Nanobody substitutions against a metal-transporting P-type ATPase

An arginine on a β-strand, flanked by an isoleucine and a phenylalanine, was the landmark of this site, offering both a positive charge and a long aliphatic stem. It belonged to a Lactobacillales protein annotated as a lead, cadmium, zinc and mercury transporting ATPase or copper-translocating P-type ATPase, of which the sequence used may be a single domain. All structures and effects on binding described here came from computational prediction, not from experiment.

Target sequence: MAVFGDLFGKKAQKAEVENGLQKVTVTVDGGYKPETIQLAKGVPAEITFDRKDPSGCLAQVKFKAFDILEDLPLGEKTTIRFTPNQAGKFDYSCGMEMIYGHYTVK

Starting nanobody: QVQLQESGGGLVQAGGSLRLSCKASGIIFSLFEMTWYRQAPGKERELVALITSAGYTYTVDSVKGRFTISRDNVQNTVYLEMNNLKPEDTAVYYCNAFDPARQEDYWGQGTQVTVSS

Structure prediction before any mutation:
């Protein structure tokens, strides 16, 4: 049986703020890594997806809150931009809505 | 076709004020995130202020309290009110219109702001 500390999954990765933008890279390989990212409210965000997984589901990323549906070409980095304007916990997904990532806004 | 036309730049003394305008056509303006960028000679273009389609604003620390972004969705125009101008604010100011759903943006041609000491 795992000890309590060992049961914690991947920690939320804070986006790095640079020149008025918050930036983070998410590796797409069997899912989203890190699975959870932390964003500051009101700061424009650039999330770069580095797609390494050939799965058809992971060929697109969807942010329903912003009506975003974008292709993620295999072996390429794709940057998605939006400005988070509400605090809370939010999901994004692959194009078929079967694999999820998360972002928190504070 | 999308057109963004900046205006309101010019020469002003330090401590003075200017209001930049950017009039948009060829887009559904109320759906766009509008941003002012600036580029000084020999420097990289930098974000100055942004206003979302919902009207939330963001202003970078170096101009916070001095610059204010606003929008008029009836006139399809975004504004940058610049107060207490300093020589380091000298740059070409560019308007950017960004559609989050399509991940596409458009740029204006820029307007020169020159702040003399």
């Amino acid at each position: 049986m795992a000890v309590f500390g060992d049961l914690f999954g991947k920690k939320a990765q804070k986006a790095e703020v640079e020149n008025g933008l918050q930036k983070v890279t998410v590796t797409v390989d069997g899912g989203y890594k890190p699975e959870t990212i932390q964003l500051a409210k009101g700061v424009p965000a650039e999330i770069t997806f580095d797609r390494k997984d050939p799965s058809g589901c992971l060929a697109q990323v969807k942010f329903k809150a912003f009506d975003i549906l974008e292709d993620l070409p295999l072996g390429e980095k794709t940057t998605i931009r939006f400005t988070p304007n509400q605090a809370g916990k939010f999901d994004y997904s692959c194009g078929m809505e079967m694999i999820y990532g998360h972002y928190t806004v504070k | 076709q999308v057109q963004l036309q900046e205006s309101g730049g010019g020469l002003v003394q330090a401590g003075g004020s200017l209001r930049l305008s950017c009039k948009a056509s060829g887009i559904i303006f109320s759906l766009f995130e509008m941003t002012w960028y600036r580029q000084a000679p020999g420097k990289e273009r930098e974000l100055v202020a942004l206003i979302t389609s919902a009207g939330y604003t963001y202003t970078v620390d170096s101009v916070k309290g001095r610059f204010t972004i606003s929008r008029d969705n009836v006139q399809n125009t975004v504004y940058l009110e610049m107060n207490n101008l300093k020589p380091e604010d000298t740059a070409v100011y560019y308007c950017n219109a960004f559609d989050p759903a399509r991940q596409e943006d458009y740029w204006g041609q820029g307007t020169q702001v020159t702040v003399s000491s």

Residues are numbered sequentially along each chain rather than by an antibody scheme. In the starting model, Glu33 of the nanobody's CDR1 formed a salt bridge with that arginine, Arg81, and a hydrogen bond to target Thr83. In CDR2, Leu50, Thr52, Tyr56 and Tyr58 covered target loops around Gly20, Pro44, Thr83 and Asn85. In CDR3, Phe98, Ala101 and Gln103 met the strands carrying target Asp67, Glu70 and Arg81. Each design was made from, and compared with, the best one so far, called the incumbent.

1. Phe98→Ile made a far poorer predicted binder. The CDR3 phenylalanine had rested against target Arg81, and with isoleucine no reliable complex emerged. A side chain that branches right beside the backbone may have been the wrong shape to lie along the arginine.

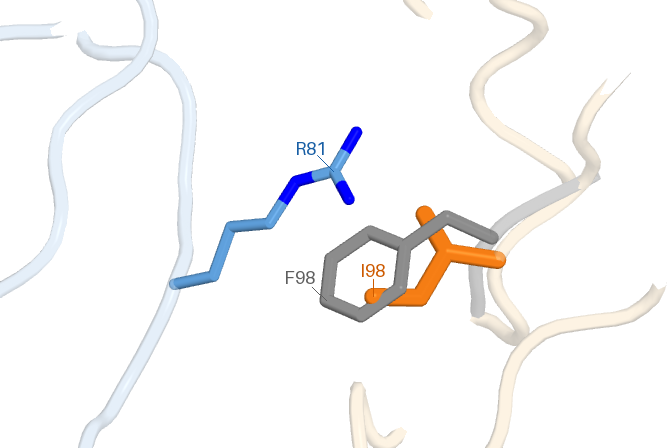
Phe98→Ile laid onto the earlier pose beside Arg81, with the old side chain gray, the new one orange and target residues blue. Only one of the repeated predictions is pictured each time, with dashes for its possible hydrogen bonds; the text goes by what most predictions agree on, which may be fewer bonds.

2. Leu50→Ile + Asn96→Arg + Phe98→Trp ranked far worse, with no convincing binding mode. Leu50 had covered target Pro44 and Thr83, while Asn96 in CDR3 had only grazed Arg81. A new positive charge and a larger ring near that arginine could both have been unwelcome, but the three effects could not be separated.

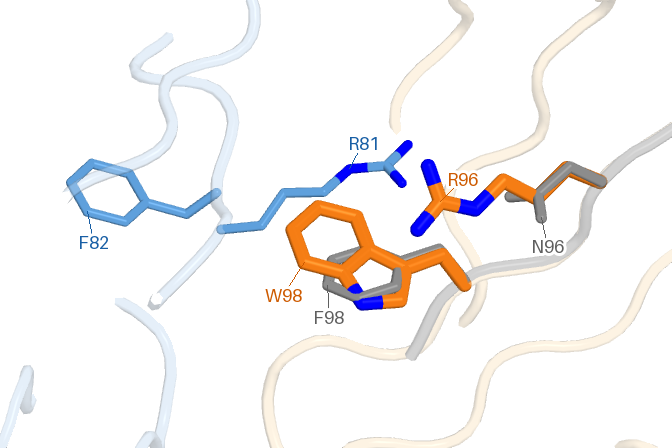
Phe98→Trp and Asn96→Arg laid onto the earlier pose, with target Arg81 and Phe82.

3. With Leu50→Phe, predicted binding was weaker. The ring kept the leucine's contacts with target Pro44 and Thr83 and also reached Val43, but the nanobody's Tyr58 lost its hold on Gly42 and Val43. The extra bulk seemed to come at the expense of a CDR2 neighbor, and the starting design remained the incumbent.

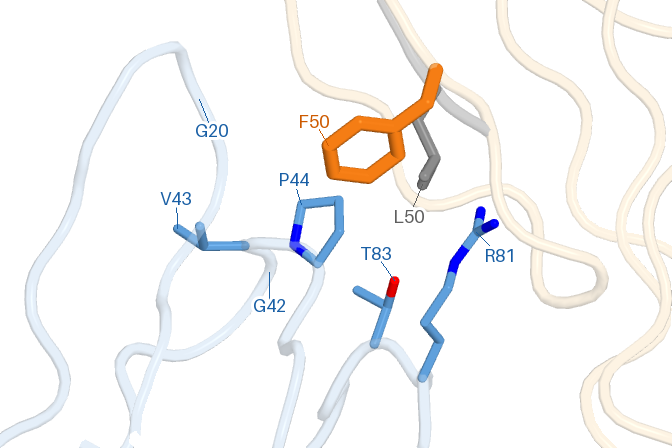
Leu50→Phe with target Gly42, Val43, Pro44 and Thr83.

4. Glu33→Thr + Tyr56→Asn + Pro100→Val was predicted to be very harmful, leaving the nanobody's placement uncertain. Threonine could not reproduce the glutamate's salt bridge to target Arg81, and asparagine removed the ring that had lain on Asn85. Pro100, in CDR3, had been only at the fringe of target Phe66 and Ile68. No one substitution could be blamed.

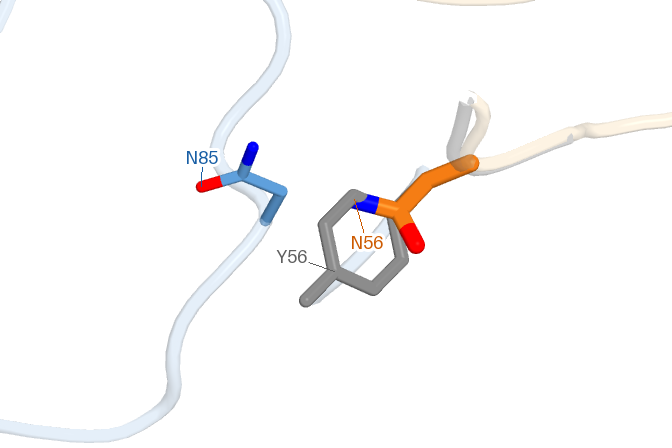
Tyr56→Asn laid onto the earlier pose, next to target Asn85.

5. Predicted affinity was much lower with Tyr56→Ala + Phe98→Trp + Gln103→Lys, and no dependable pose was found. Gln103 had touched target Glu70, Ile80 and Arg81 and hydrogen-bonded to the arginine's backbone. Lysine might have suited Glu70, but it also brought like charges together near Arg81, while the other substitutions altered the packing on Asn85 and Arg81. Any of these could have contributed.

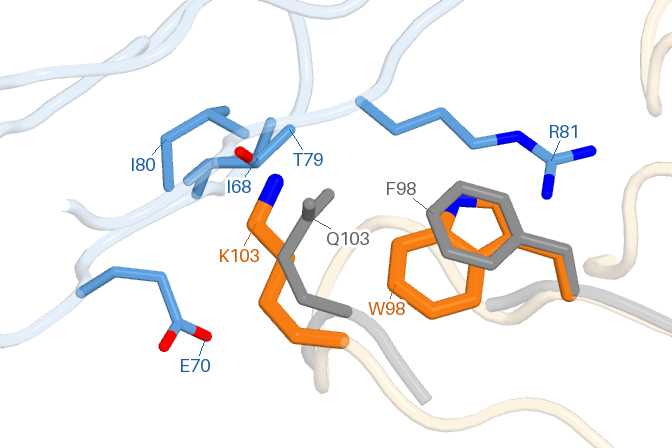
Gln103→Lys and Phe98→Trp laid onto the earlier pose, with target Glu70, Ile80 and Arg81.

6. Tyr58→Met gave a better predicted binder and became the incumbent. The CDR2 tyrosine had hydrogen-bonded to the backbone of target Gly20 and lain against Gly20, Gly42, Val43 and Pro44, whereas methionine touched only Gly42. The contacts did not explain the gain, although a flexible side chain may have let the nanobody settle more easily against these loops.

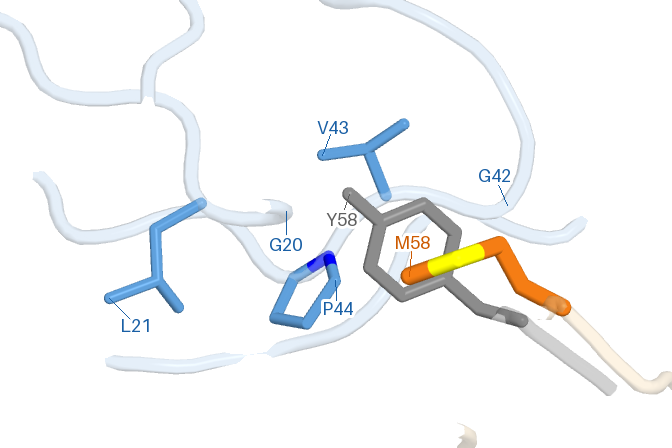
Tyr58→Met with target Gly20, Gly42, Val43 and Pro44.

7. Pro100→Val strengthened predicted binding and was carried forward. Where proline had only brushed target Phe66, Ile68 and Arg81, valine packed against Phe66, Ile68 and Phe82, a plausible gain from covering a hydrophobic patch. Elsewhere, the nanobody's framework Leu47 reached target Leu21, and Gln103 reached Ile68. In hindsight, the valine was unlikely to have caused the collapse of design 4.

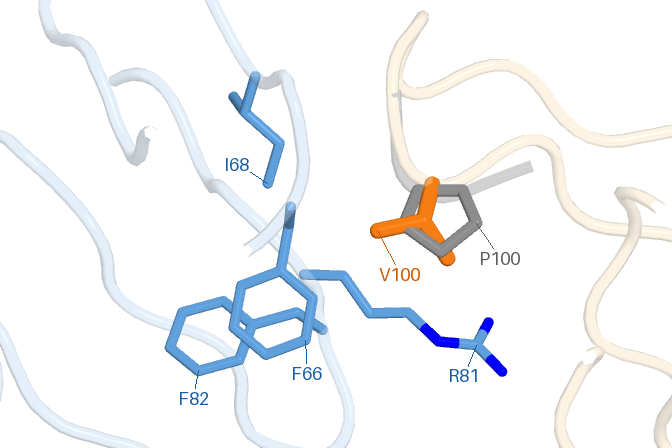
Pro100→Val among target Phe66, Ile68, Arg81 and Phe82.

8. Ala101→Pro was predicted to be harmless, ranking about level with the incumbent, and was not adopted. Both residues sat against target Asp67. This part of CDR3 apparently accommodated proline's restricted backbone without gaining anything from it.

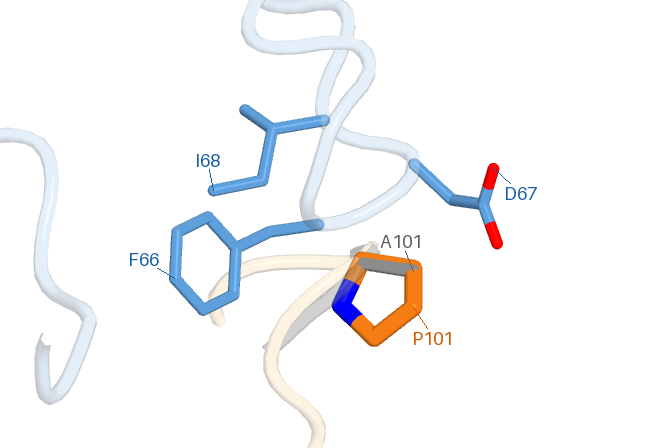
Ala101→Pro with target Phe66, Asp67 and Ile68.

9. Leu50→Asn + Phe98→Leu + Ala101→Pro ranked better, and all three passed into the new incumbent. Leu50 had by then been touching only target Pro44, and asparagine kept that contact while adding a hydrogen bond to Thr83. Leu98 took the phenylalanine's place on Arg81, and Pro101 stayed on Asp67. Framework Leu47 gained a contact with target Pro44, while Val100 lost the one with Phe82. Since the proline alone had been neutral, the gain probably involved Asn50, Leu98 or the combination. Position 98 evidently did not require a ring, and leucine may have fitted where isoleucine had not because it branches farther from the backbone.

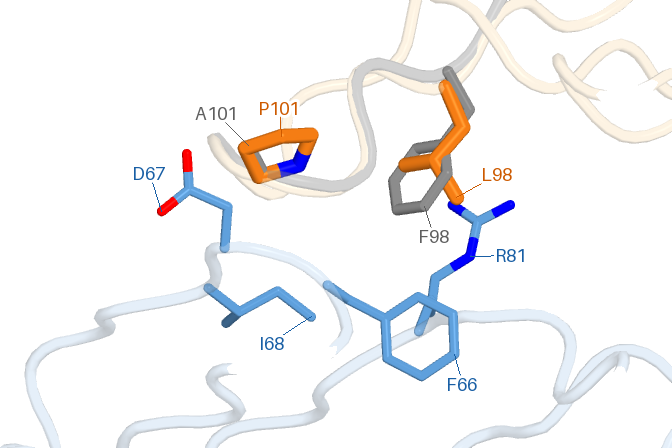
Ala101→Pro and Phe98→Leu with target Phe66, Asp67, Ile68 and Arg81.

10. Pro101→Asn lowered predicted affinity and was dropped. Asparagine still touched target Asp67, and the nanobody's Asp105 even added packing against Arg81, so the contacts gave no clear reason. As alanine and proline had been equivalent, a small nonpolar residue may simply have suited the spot better than an amide that made no hydrogen bond to the target.

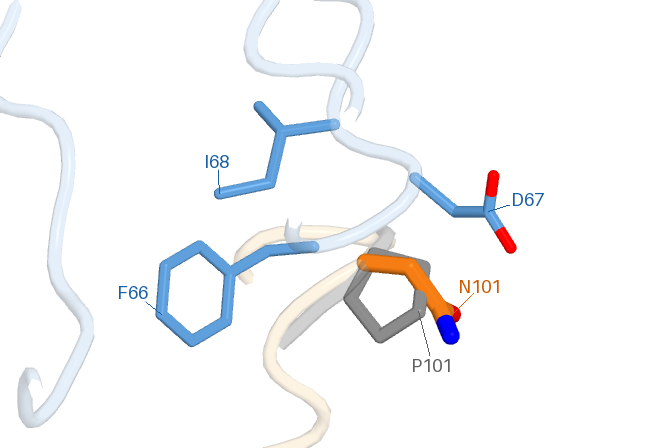
Pro101→Asn with target Phe66, Asp67 and Ile68.

11. Glu33→Asp + Gln103→Ile + Asp105→Thr was a much poorer predicted binder, with no credible docked arrangement. In the incumbent, Glu33 retained its hydrogen bond to target Thr83, but the salt bridge to Arg81 now came from Asp105 in CDR3. This design shortened the first acid, removed the second and replaced Gln103, which had spanned target Ile68, Glu70, Ile80 and Arg81. The cost could not be divided among them.

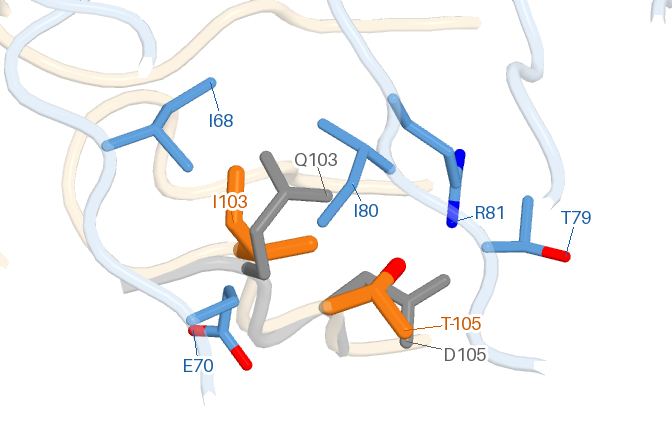
Gln103→Ile and Asp105→Thr laid onto the earlier pose, with target Ile68, Glu70, Ile80 and Arg81.

12. Gln103→His weakened predicted binding greatly. Glutamine had lain across the two target strands, from Ile68 and Glu70 to Ile80 and Arg81, with a hydrogen bond to the Arg81 backbone, and histidine yielded no trustworthy pose. A rigid ring, though polar, probably could not match the reach and geometry of the flexible amide. Losing this glutamine may also have contributed to the results of designs 5 and 11.

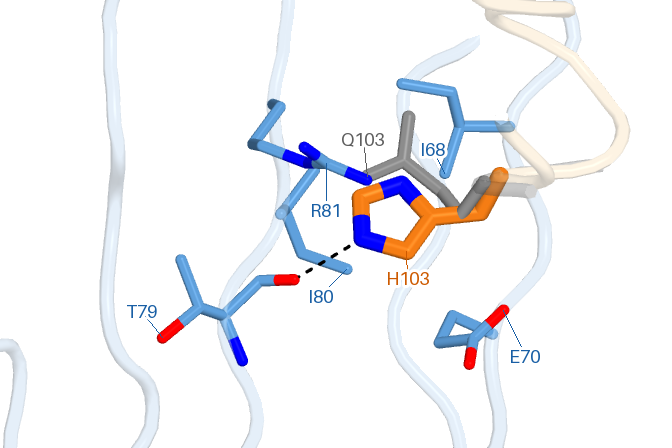
Gln103→His laid onto the earlier pose, with target Ile68, Glu70, Ile80 and Arg81.

13. For Glu33→Gly + Thr52→Ile + Pro101→Val, predicted affinity was far lower and the complex was poorly defined. Glu33 and Thr52 had both engaged target Thr83, the first by a hydrogen bond and the second by packing, while Pro101 had rested on Asp67. Stripping two polar groups from around Thr83 was a plausible cause, though the valine could not be excluded.

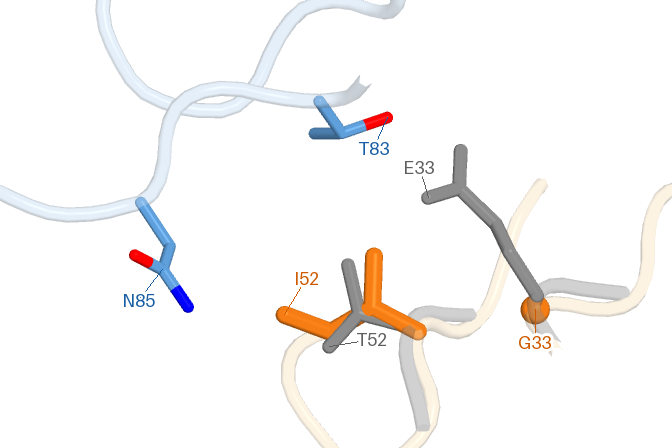
Thr52→Ile and Glu33→Gly laid onto the earlier pose, with target Thr83 and Asn85.

14. Tyr56→Trp + Pro101→Ser + Asp105→Asn ranked far worse, and the model could not place it with confidence. The substitutions enlarged the ring on target Asn85, put a polar residue against Asp67 and neutralized the partner of Arg81. The lost salt bridge was a natural suspect, but a polar residue at 101 had already carried a cost in design 10, and tryptophan was not tried alone.

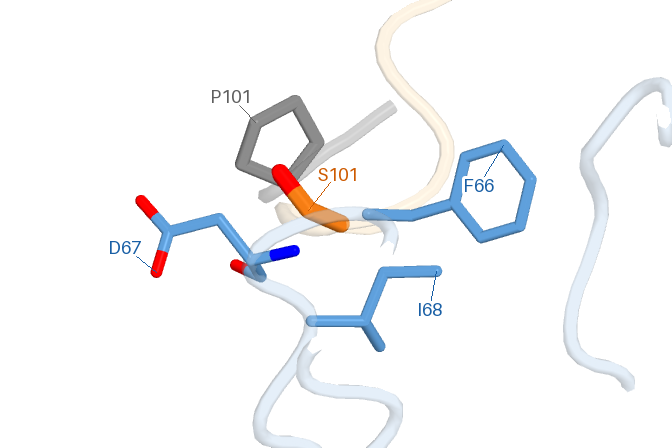
Pro101→Ser laid onto the earlier pose, with target Phe66, Asp67 and Ile68.

15. Tyr56→His left predicted binding essentially unchanged, so the incumbent kept its tyrosine. Histidine preserved the packing on target Asn85 and added a hydrogen bond to it. The new bond may merely have replaced one to water, or offset the smaller surface of the ring.

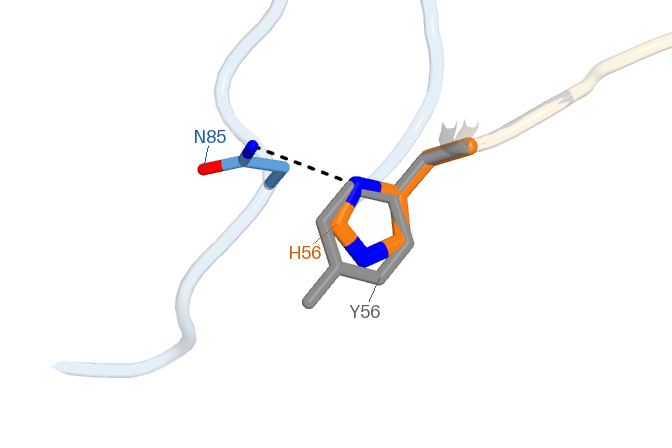
Tyr56→His beside target Asn85.

16. Leu98→Gly was predicted to be severely harmful. Leucine had lain against target Arg81, and without a side chain there the nanobody found no well-defined position. Glycine presumably left the arginine's stem uncovered and may have loosened CDR3. Taken with design 1, this suggested that the position needed both bulk and the proper shape.

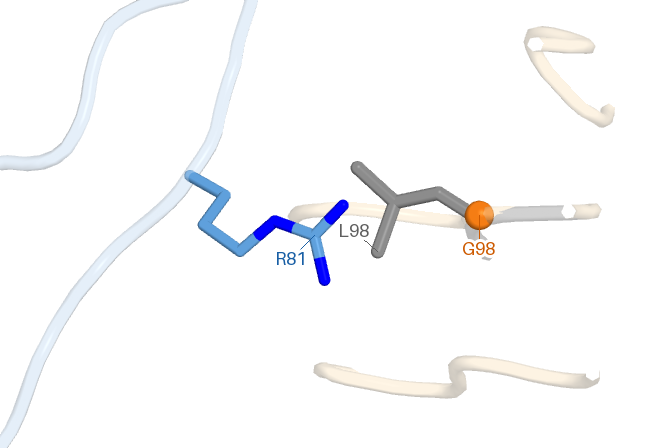
Leu98→Gly laid onto the earlier pose, beside target Arg81.

17. Glu33→Gly made predicted binding far weaker. It removed the side chain that had hydrogen-bonded to target Thr83, and no reliable pose remained, although added flexibility in CDR1 may also have mattered. This substitution alone was enough to account for design 13. The shorter threonine and aspartate of designs 4 and 11 may likewise have fallen short of Thr83.

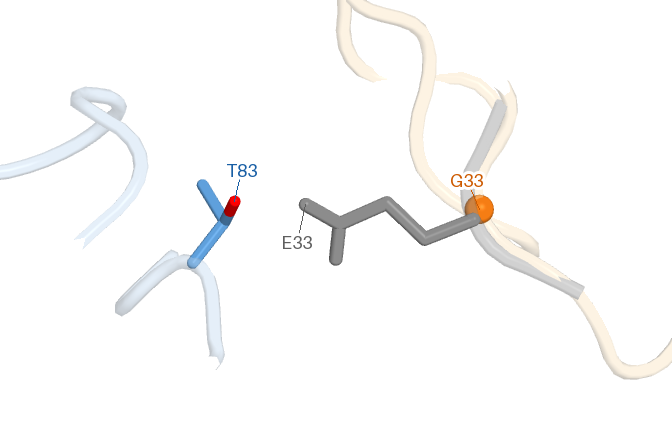
Glu33→Gly laid onto the earlier pose, beside target Thr83.

The best design overall was design 9, which carried Leu50→Asn + Tyr58→Met + Phe98→Leu + Pro100→Val + Ala101→Pro. It ranked far better than the starting nanobody, and its interface was predicted with confidence.

Final nanobody: QVQLQESGGGLVQAGGSLRLSCKASGIIFSLFEMTWYRQAPGKERELVANITSAGYTMTVDSVKGRFTISRDNVQNTVYLEMNNLKPEDTAVYYCNALDVPRQEDYWGQGTQVTVSS

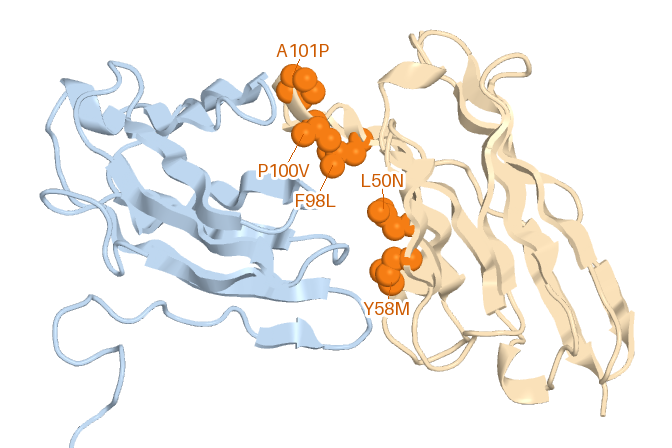
The whole final complex, with the target pale blue, the nanobody pale orange and the side chains that differ from the start as orange spheres.

The predictions favored a binder built around target Arg81 and Thr83. At Arg81, that meant leucine or phenylalanine at nanobody position 98 for packing, and glutamine at 103 to cross the strands and hydrogen-bond to the arginine's backbone. Asp105 supplied the salt bridge, though it was never changed alone. At Thr83, the predictions favored glutamate at 33, accompanied in the best design by a second hydrogen bond from Asn50 and packing from Thr52.

Around this core, they favored valine at 100 for the hydrophobic patch of target Phe66 and Ile68, and a small nonpolar residue, proline or alanine, at 101 against Asp67. Tyrosine and histidine served about equally at 56, over target Asn85. At 58 they preferred flexible methionine to tyrosine, and in the final model it joined Leu47 and Asn50 on target Pro44.

The substitutions they most clearly disfavored were glycine at 33 or 98, isoleucine at 98 and histidine at 103, followed by phenylalanine at 50 and asparagine at 101. Near Arg81 and Thr83, the shape and reach of a side chain appeared to matter as much as its chemical class.